User: The target is the bacterial ferredoxin Fer: MKILFHRSKCIGCNYCVEQAPQRWQMSRRDGKCVLVGGRLKGTMHQADVGEEERESVERAASVCPVKIIRIAR
The starting antibody Fv, numbered sequentially along each chain, is: VH: EVQLVESGGSVVQPGRALRLSCAASGITVSDYNMYWVRQAPGKGLEWLGYIRLNDDDTYYADSVKGRFTISRDNSKNTLYLQMNSLRIEDTAVYYCAKDVTRGGPPKFAMDVWGQGTTVTVSS VL: QSVLTQPRSVSGSPGQSVTISCTGTSSDLRAGYKVSWYQQHPGKAPKFMIYDNSKRPSGVPDRFSGSKSGNTASLIISGLQAEDEADYYCSSLGGGGTLVFGGGTQLTVL

This is the structural model for those sequences.
């Protein structure tokens, strides 16, 4: 599956890290989440990840208060 | 001892502007996410907005968005609330508060509050 | 019109326990969102009582406890004392990255 993340809109709440700590980490530099293995394409950070992570990534997307995590196919 | 002291509250007419200050001691204000909260007479607490410690980005409640601006002067260890286009419903005690977390992600939990400063908007 | 709903008032006698509920609208308090609780005596600033749903700051008596289940958070006050008579507010992160307070609950100790 492909994860899309609009990092510039992140408010830094840490909730995505709590749900999927293998995929999300807080940057100490700007206080926003980093998509582990992500690459910036246009305005979106993107990563291709295995289906075993689907449940935790779905929880991270659901808990994000600004709705900036999306799963694409 | 951590202390926050609000000042600048006064009686003003509708449509006017006012700037509130929140002087901090015992902490460095730039190490924390900082909040403004108000309470109208006889009413509950209303969150107004906050300023991020990392990049000074600001977020506001819909009731004040476009009229109120939060800022910080690190050289004076002071948080500000600029209030423009004041309305009668802005009459309240205004509090500043700090996030419990130093230097990290906010918990949106306000462990130290100031004593408040009173703003009255009347004609 | 708070996103977080609290009872307007609760009462109890000295030594009893009371529970103050805080219910979110539209899943606001589901598994990811954390709740804080504040106590406010008349004419005073709010006091920090509970955060992260159930954590008690230093100096808060252990008769104050918090929990969250589903879309409802609870503040439980056991062994009620006269000084517990106050207003109590819950708070949480809401939609769009905003913070919300509940409408407040007036606790009376009879």
């Amino acid at each position: 599956m492909k994860i899309l993340f609009h990092r510039s809109k992140c408010i830094g709440c840490n909730y995505c890290v709590e749900q999927a700590p293998q995929r999300w980490q807080m940057s100490r530099r700007d206080g926003k989440c980093v998509l582990v293995g992500g690459r910036l394409k246009g305005t979106m950070h993107q990563a291709d990840v295995g289906e075993e992570e689907r449940e935790s990534v779905e929880r991270a997307a659901s808990v994000c208060p600004v709705k900036i995590i999306r799963i694409a196919r | 001892e951590v202390q926050l002291v609000e000042s600048g509250g006064s009686v003003v007419q509708p449509g006017r502007a006012l700037r509130l200050s929140c002087a901090a001691s015992g902490i460095t204000v730039s190490d924390y996410n900082m909040y403004w909260v108000r309470q109208a007479p006889g009413k509950g607490l209303e969150w107004l907005g906050y300023i991020r410690l990392n990049d000074d980005d600001t977020y506001y409640a819909d009731s004040v968005k476009g009229r109120f601006t939060i800022s910080r002067d690190n050289s004076k260890n002071t948080l500000y609330l600029q209030m423009n286009s004041l309305r009668i419903e802005d009459t309240a005690v205004y509090y500043c508060a700090k996030d419990v977390t130093r230097g990290g992600p906010p918990k949106f939990a306000m462990d130290v509050w100031g004593q408040g400063t009173t703003v009255t908007v009347s004609s | 019109q708070s996103v977080l709903t609290q009872p307007r008032s609760v009462s109890g006698s000295p030594g009893q326990s009371v529970t103050i509920s805080c219910t979110g609208t539209s899943s606001d308090l589901r598994a990811g969102y954390k709740v804080s609780w504040y106590q406010q005596h008349p004419g005073k600033a709010p006091k920090f009582m509970i955060y992260d749903n159930s954590k008690r700051p230093s100096g808060v008596p252990d008769r104050f406890s918090g929990s969250k289940s589903g879309n409802t958070a609870s503040l439980i006050i056991s062994g009620l004392q006269a000084e517990d008579e106050a207003d109590y507010y819950c708070s949480s992160l809401g939609g769009g990255g905003t913070l919300v307070f509940g409408g407040g609950t007036q606790l009376t100790v009879l």

Expert: Every structure, gain, loss and neutral effect here is a computational estimate, not a measurement.

User: What does heavy N54Q+D55Q with light G94L+G97M do to the strength of the complex?

Expert: It is predicted to weaken it, so the starting design remains the incumbent. Heavy N54 originally rests against target D30 and G31, while the other three residues only graze the target. The mutant has no reliable pose, so contacts cannot explain the loss.

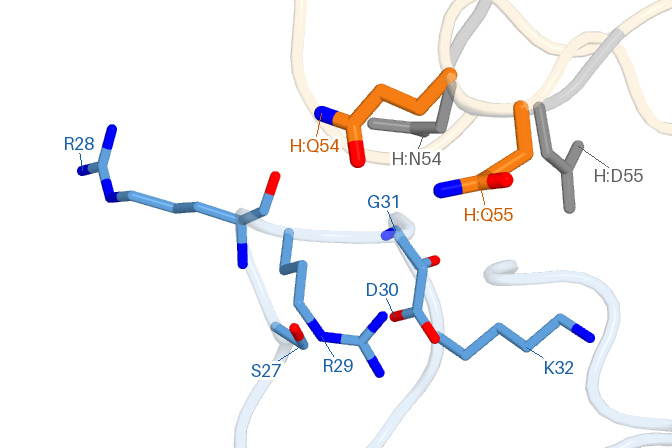
Heavy N54Q+D55Q near target D30, G31 and K32, with old side chains gray, new ones orange and target residues blue. Dashes in these pictures mark polar contacts in a single prediction; the description keeps to bonds found in a majority of the models.

User: Would heavy Y50N+Y59F with light Y33A+G97L be a gain or a loss for binding?

Expert: A predicted loss. In the incumbent, light Y33 lies against target Y15, V63 and P65, and heavy Y59 meets target I11. Removing the light Y33 ring may cost packing, but the new pose is uncertain and no mutation is isolated.

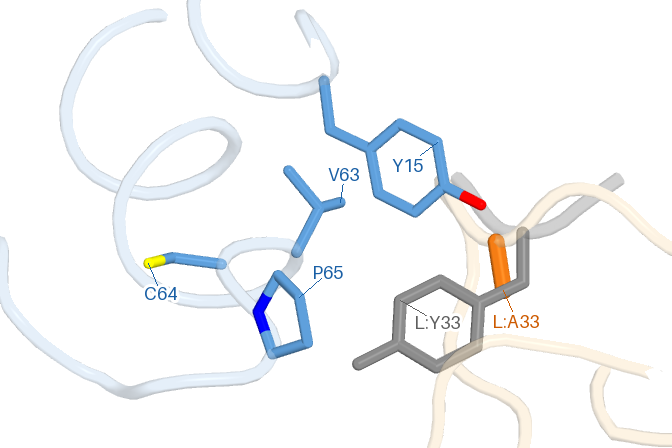
Light Y33A beside target Y15, V63 and P65.

User: What does heavy G104Y do to affinity?

Expert: It raises predicted affinity greatly, and this design becomes the incumbent. The glycine in CDR-H3 has no steady contact, whereas tyrosine lies against target R28, D30 and G31, probably giving that loop a broad surface to rest on. Heavy F108 also gains target I11, and light K34 gains target Y15. Heavy N54 loses its contacts, and light Y33 leaves target P65.

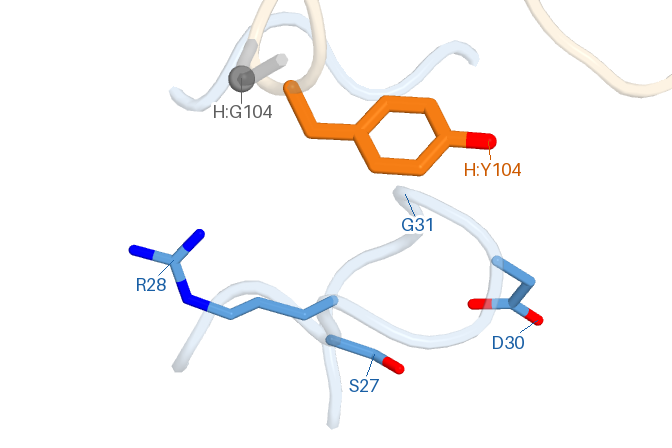
Heavy G104Y beside target R28, D30 and G31.

User: How does heavy Y104S+F108V with light L93F+G94D affect the strength of the complex?

Expert: The modelled complex is much weaker. The design removes the new tyrosine and the heavy F108 ring covering target I11 and C13, and enlarges light L93, which sits against target I11, Y15 and P65. Disrupted packing is plausible, though no dependable pose confirms it.

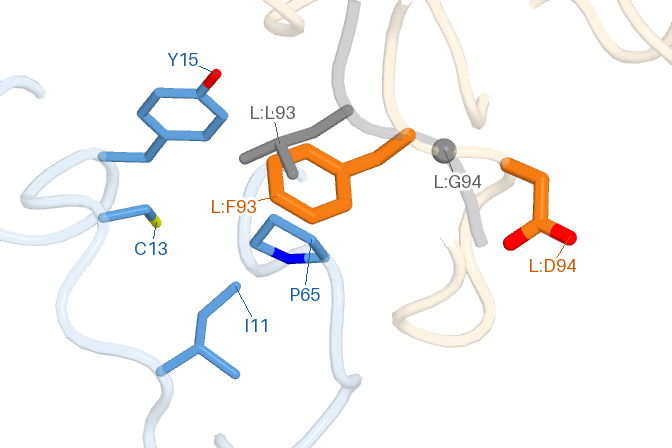
Light L93F+G94D near target I11, Y15 and P65.

User: Would heavy Y50R+Y59R+P106T with light G95R be a gain or a loss?

Expert: A large computed loss. The pose shifts, heavy positions 59 and 108 lose their packing against target I11, and heavy R52 loses its hydrogen bond to target D30. Light R95 presses against target K67, so charge repulsion may contribute as well.

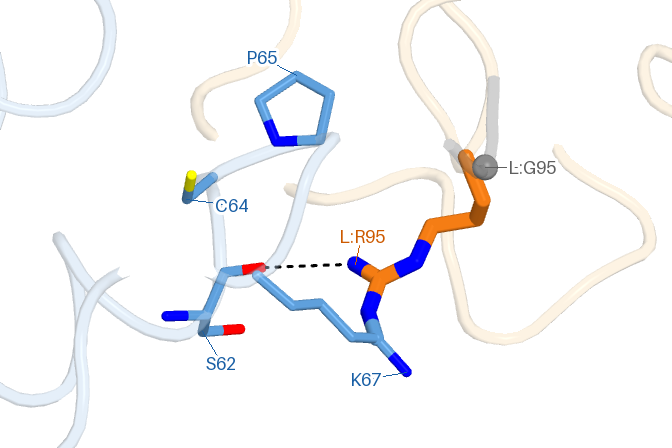
Light G95R near target P65 and K67.

User: What does heavy N54Y do to affinity?

Expert: It lowers predicted affinity. Neither asparagine nor tyrosine at this CDR-H2 position holds a steady target contact, so the contacts leave the drop unexplained.

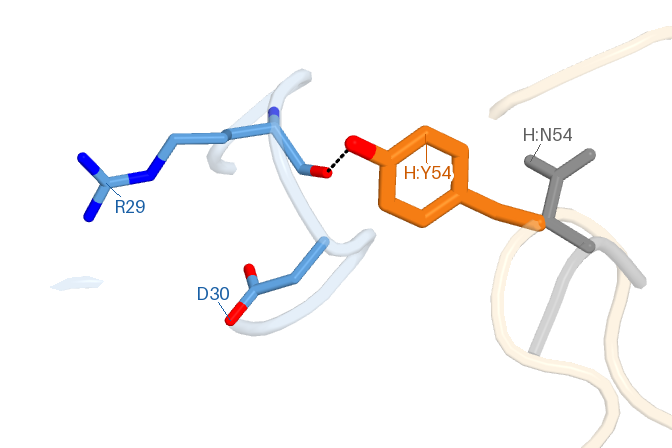
Heavy N54Y near target R29 and D30.

User: What does heavy F108L do to the strength of the complex?

Expert: It is expected to weaken it sharply. Phenylalanine in CDR-H3 covers target I11 and C13, while leucine only brushes C13. Light L93 picks up target C13, apparently without compensating. This nonpolar patch seems to need the ring's reach and flat face.

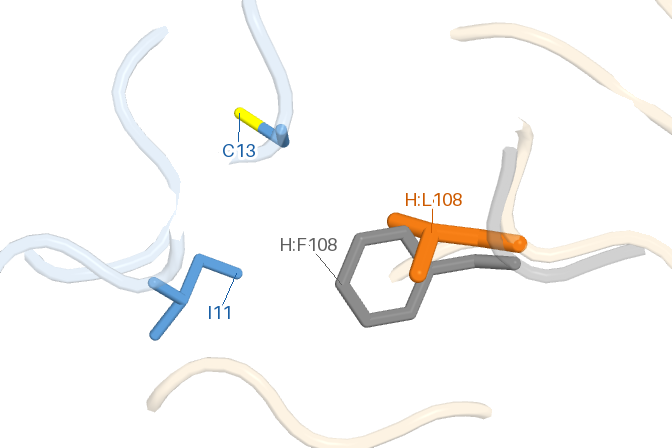
Heavy F108L beside target I11 and C13.

User: Would heavy F108Y be a gain or a loss?

Expert: A predicted loss, though smaller than with leucine. Tyrosine keeps the packing against target I11 and C13 and adds a hydrogen bond to the I11 backbone. That bond may not repay the cost of taking a hydroxyl out of water.

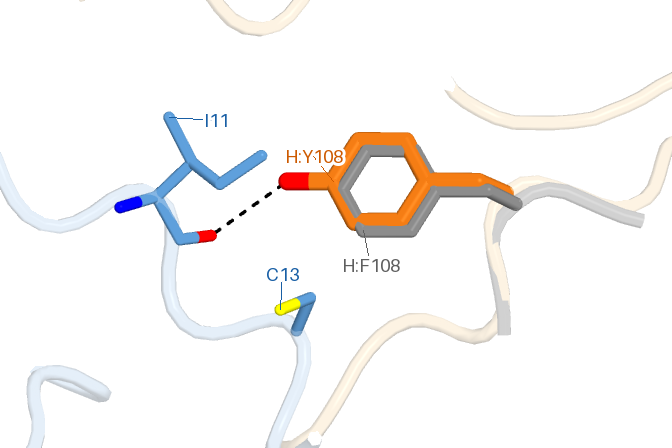
Heavy F108Y beside target I11 and C13.

User: What does light Y33R do to affinity?

Expert: It raises computed affinity and joins heavy G104Y in the incumbent. Tyrosine in CDR-L1 rests on target Y15 and V63. Arginine lies against target Y15 and P65 and hydrogen-bonds to the backbone of target V63 and C64. Its long side chain ends in donors suited to backbone carbonyls, which probably outweighs the like charge of nearby target K67. Light A31 also gains contact with target S62 and V63.

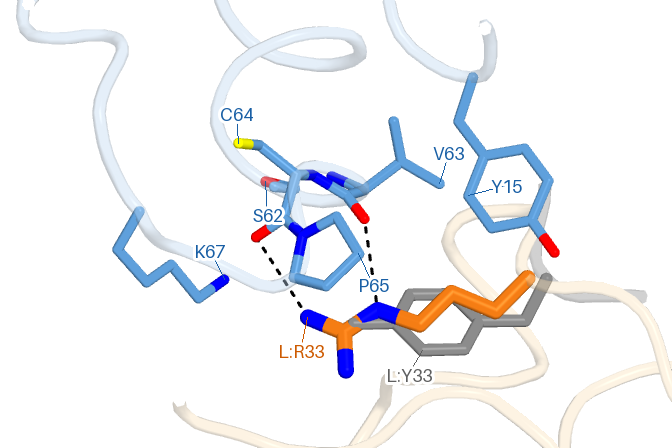
Light Y33R among target Y15, V63, C64, P65 and K67.

User: How does heavy P105M affect the strength of the complex?

Expert: It weakens the modelled complex. Methionine keeps proline's contact with target N14 and reaches target M26, but neighbouring heavy Y104 loses target D30. Proline's rigidity may help hold that tyrosine in place.

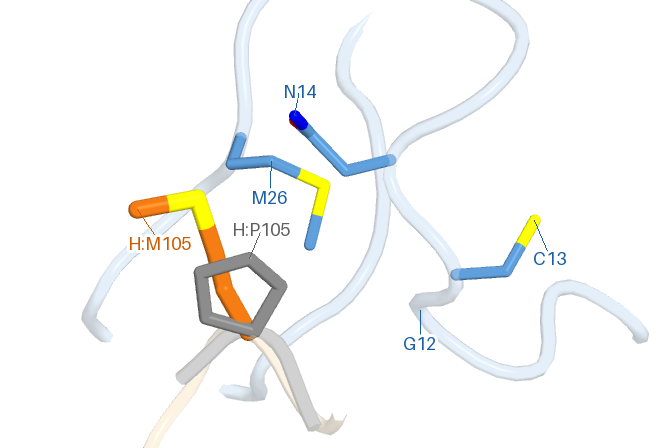
Heavy P105M beside target N14 and M26.

User: Would heavy Y104D be a gain or a loss?

Expert: A computed loss. Tyrosine's packing against target R28, D30 and G31 dwindles to a glancing touch on G31. Heavy N54 regains target D30, while heavy R52 nears the like charge of target K32. Aspartate seems too small to replace the ring.

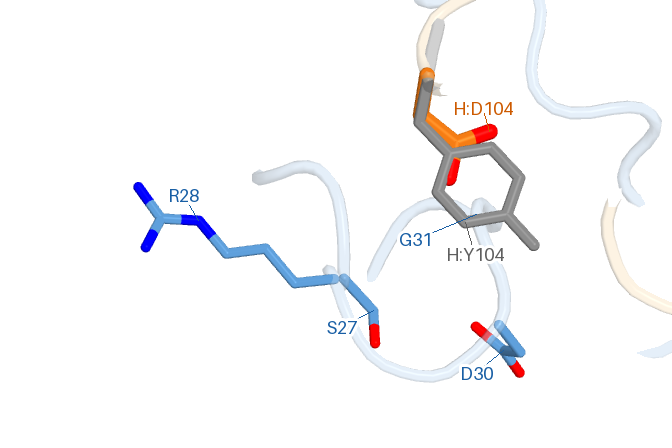
Heavy Y104D near target R28, D30 and G31.

User: What does light A31S do to affinity?

Expert: Nothing meaningful; predicted affinity holds steady, and the incumbent keeps alanine. Both small side chains sit against target S62 and V63, so the hydroxyl appears to add little.

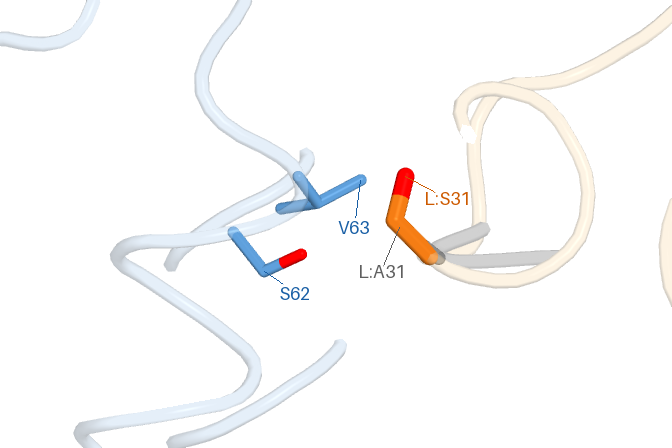
Light A31S beside target S62 and V63.

User: What does heavy N54Y+D56G with light G94V+G95D do to the strength of the complex?

Expert: It is predicted to strengthen it, and all four mutations enter the incumbent. Neither heavy position has a steady target contact before or after. Both light positions still skim target P65, and light D95 now grazes target K67, perhaps offering charge attraction.

Elsewhere, heavy R52 trades a hydrogen bond to the backbone of target I11 for one to target G31, and light R30 bonds to the target S62 backbone as light A31 loses its contacts. No single mutation can take the credit, and heavy N54Y alone is unfavorable in an earlier background.

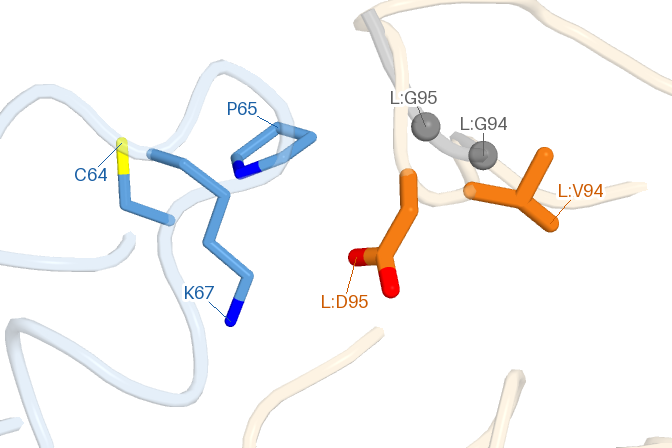
Light G94V+G95D near target C64, P65 and K67.

User: Would heavy Y50S+Y104L with light D95S+G96A be a gain or a loss?

Expert: A large predicted loss. In the incumbent, heavy Y104 both packs against its target loop and bonds to the target D30 backbone, while light G96 makes a backbone hydrogen bond with target P65. Losing the ring or glycine's flexibility could matter, but the mutant cannot be placed reliably.

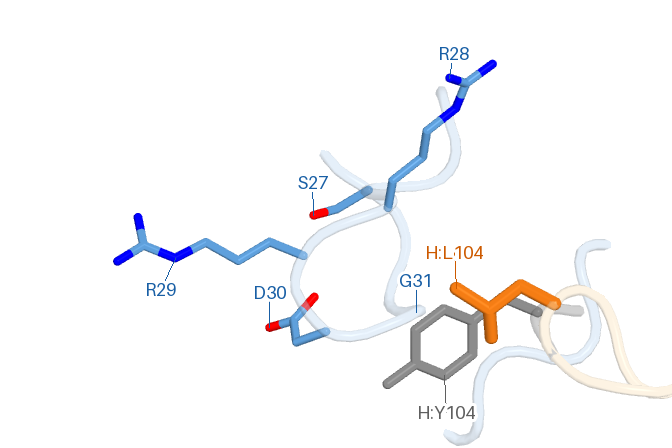
Heavy Y104L laid onto the earlier design's pose, near target R28, D30 and G31.

User: What does heavy F108I with light G32R+D95Y+G97I do to affinity?

Expert: It lowers computed affinity steeply. Heavy I108 keeps target C13 but loses I11, echoing the leucine mutant. Light I97 lacks glycine's backbone bond to target P65, and light R30 lets go of target S62. Light Y95 gains packing against target C64 and K67, while light position 32 stays peripheral. The lost contacts probably dominate, though their effects cannot be separated.

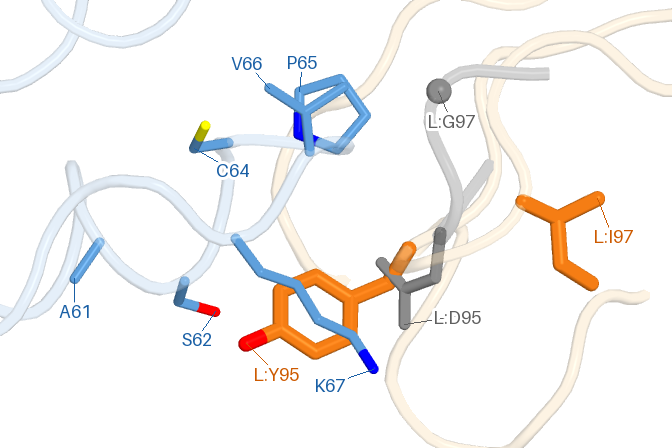
Light D95Y+G97I near target C64, P65 and K67.

User: What does light R33A do to the strength of the complex?

Expert: It greatly weakens the modelled complex. Alanine only brushes target V63, giving up the packing against target Y15 and the bonds to the V63 and C64 backbone. Light R30 moves its hydrogen bond from target S62 to V63, apparently a poor substitute. This supports a real role for arginine's reach and donors at light 33.

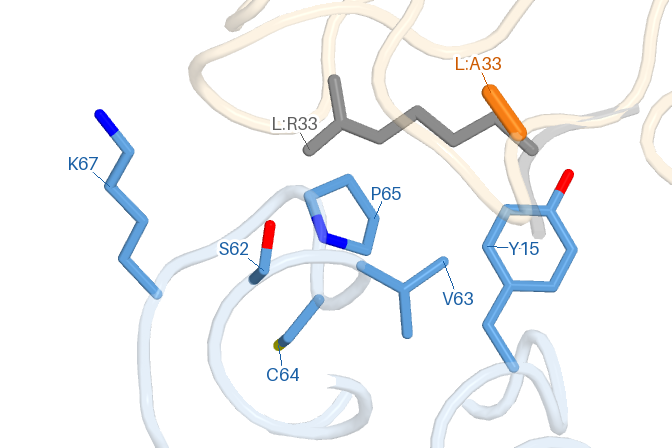
Light R33A near target Y15, V63 and C64.

User: Which design comes out best overall?

Expert: The one carrying heavy N54Y+D56G+G104Y and light Y33R+G94V+G95D, which has a confidently modelled interface and is predicted to bind far better than the start: VH: EVQLVESGGSVVQPGRALRLSCAASGITVSDYNMYWVRQAPGKGLEWLGYIRLYDGDTYYADSVKGRFTISRDNSKNTLYLQMNSLRIEDTAVYYCAKDVTRGYPPKFAMDVWGQGTTVTVSS VL: QSVLTQPRSVSGSPGQSVTISCTGTSSDLRAGRKVSWYQQHPGKAPKFMIYDNSKRPSGVPDRFSGSKSGNTASLIISGLQAEDEADYYCSSLVDGGTLVFGGGTQLTVL

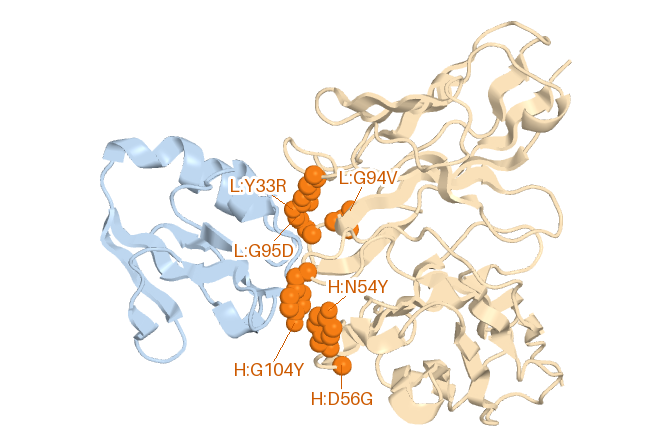
The whole final complex, with the target pale blue, the binder pale orange and side chains that differ from the start as orange spheres.

User: What does this target want from a binder?

Expert: The predictions favor tyrosine at heavy 104 against target R28, D30 and G31, proline beside it at heavy 105, and phenylalanine at heavy 108 over target I11 and C13. At light 33 they favor arginine, lying along target Y15 and bonding to the V63 and C64 backbone.

Supporting contacts, not tested individually, include heavy R52 bonding to the backbone of target D30 and G31, heavy Y59 and light L93 against target I11, light K34 in a salt bridge with target E18, and light G96 and G97 bonding to the target P65 backbone.

The predictions disfavor shrinking heavy 104 or light 33, methionine at heavy 105, and aliphatic residues or tyrosine at heavy 108. More tentatively, they argue against replacing light G96 or G97, or placing a positive charge at light 95 beside target K67.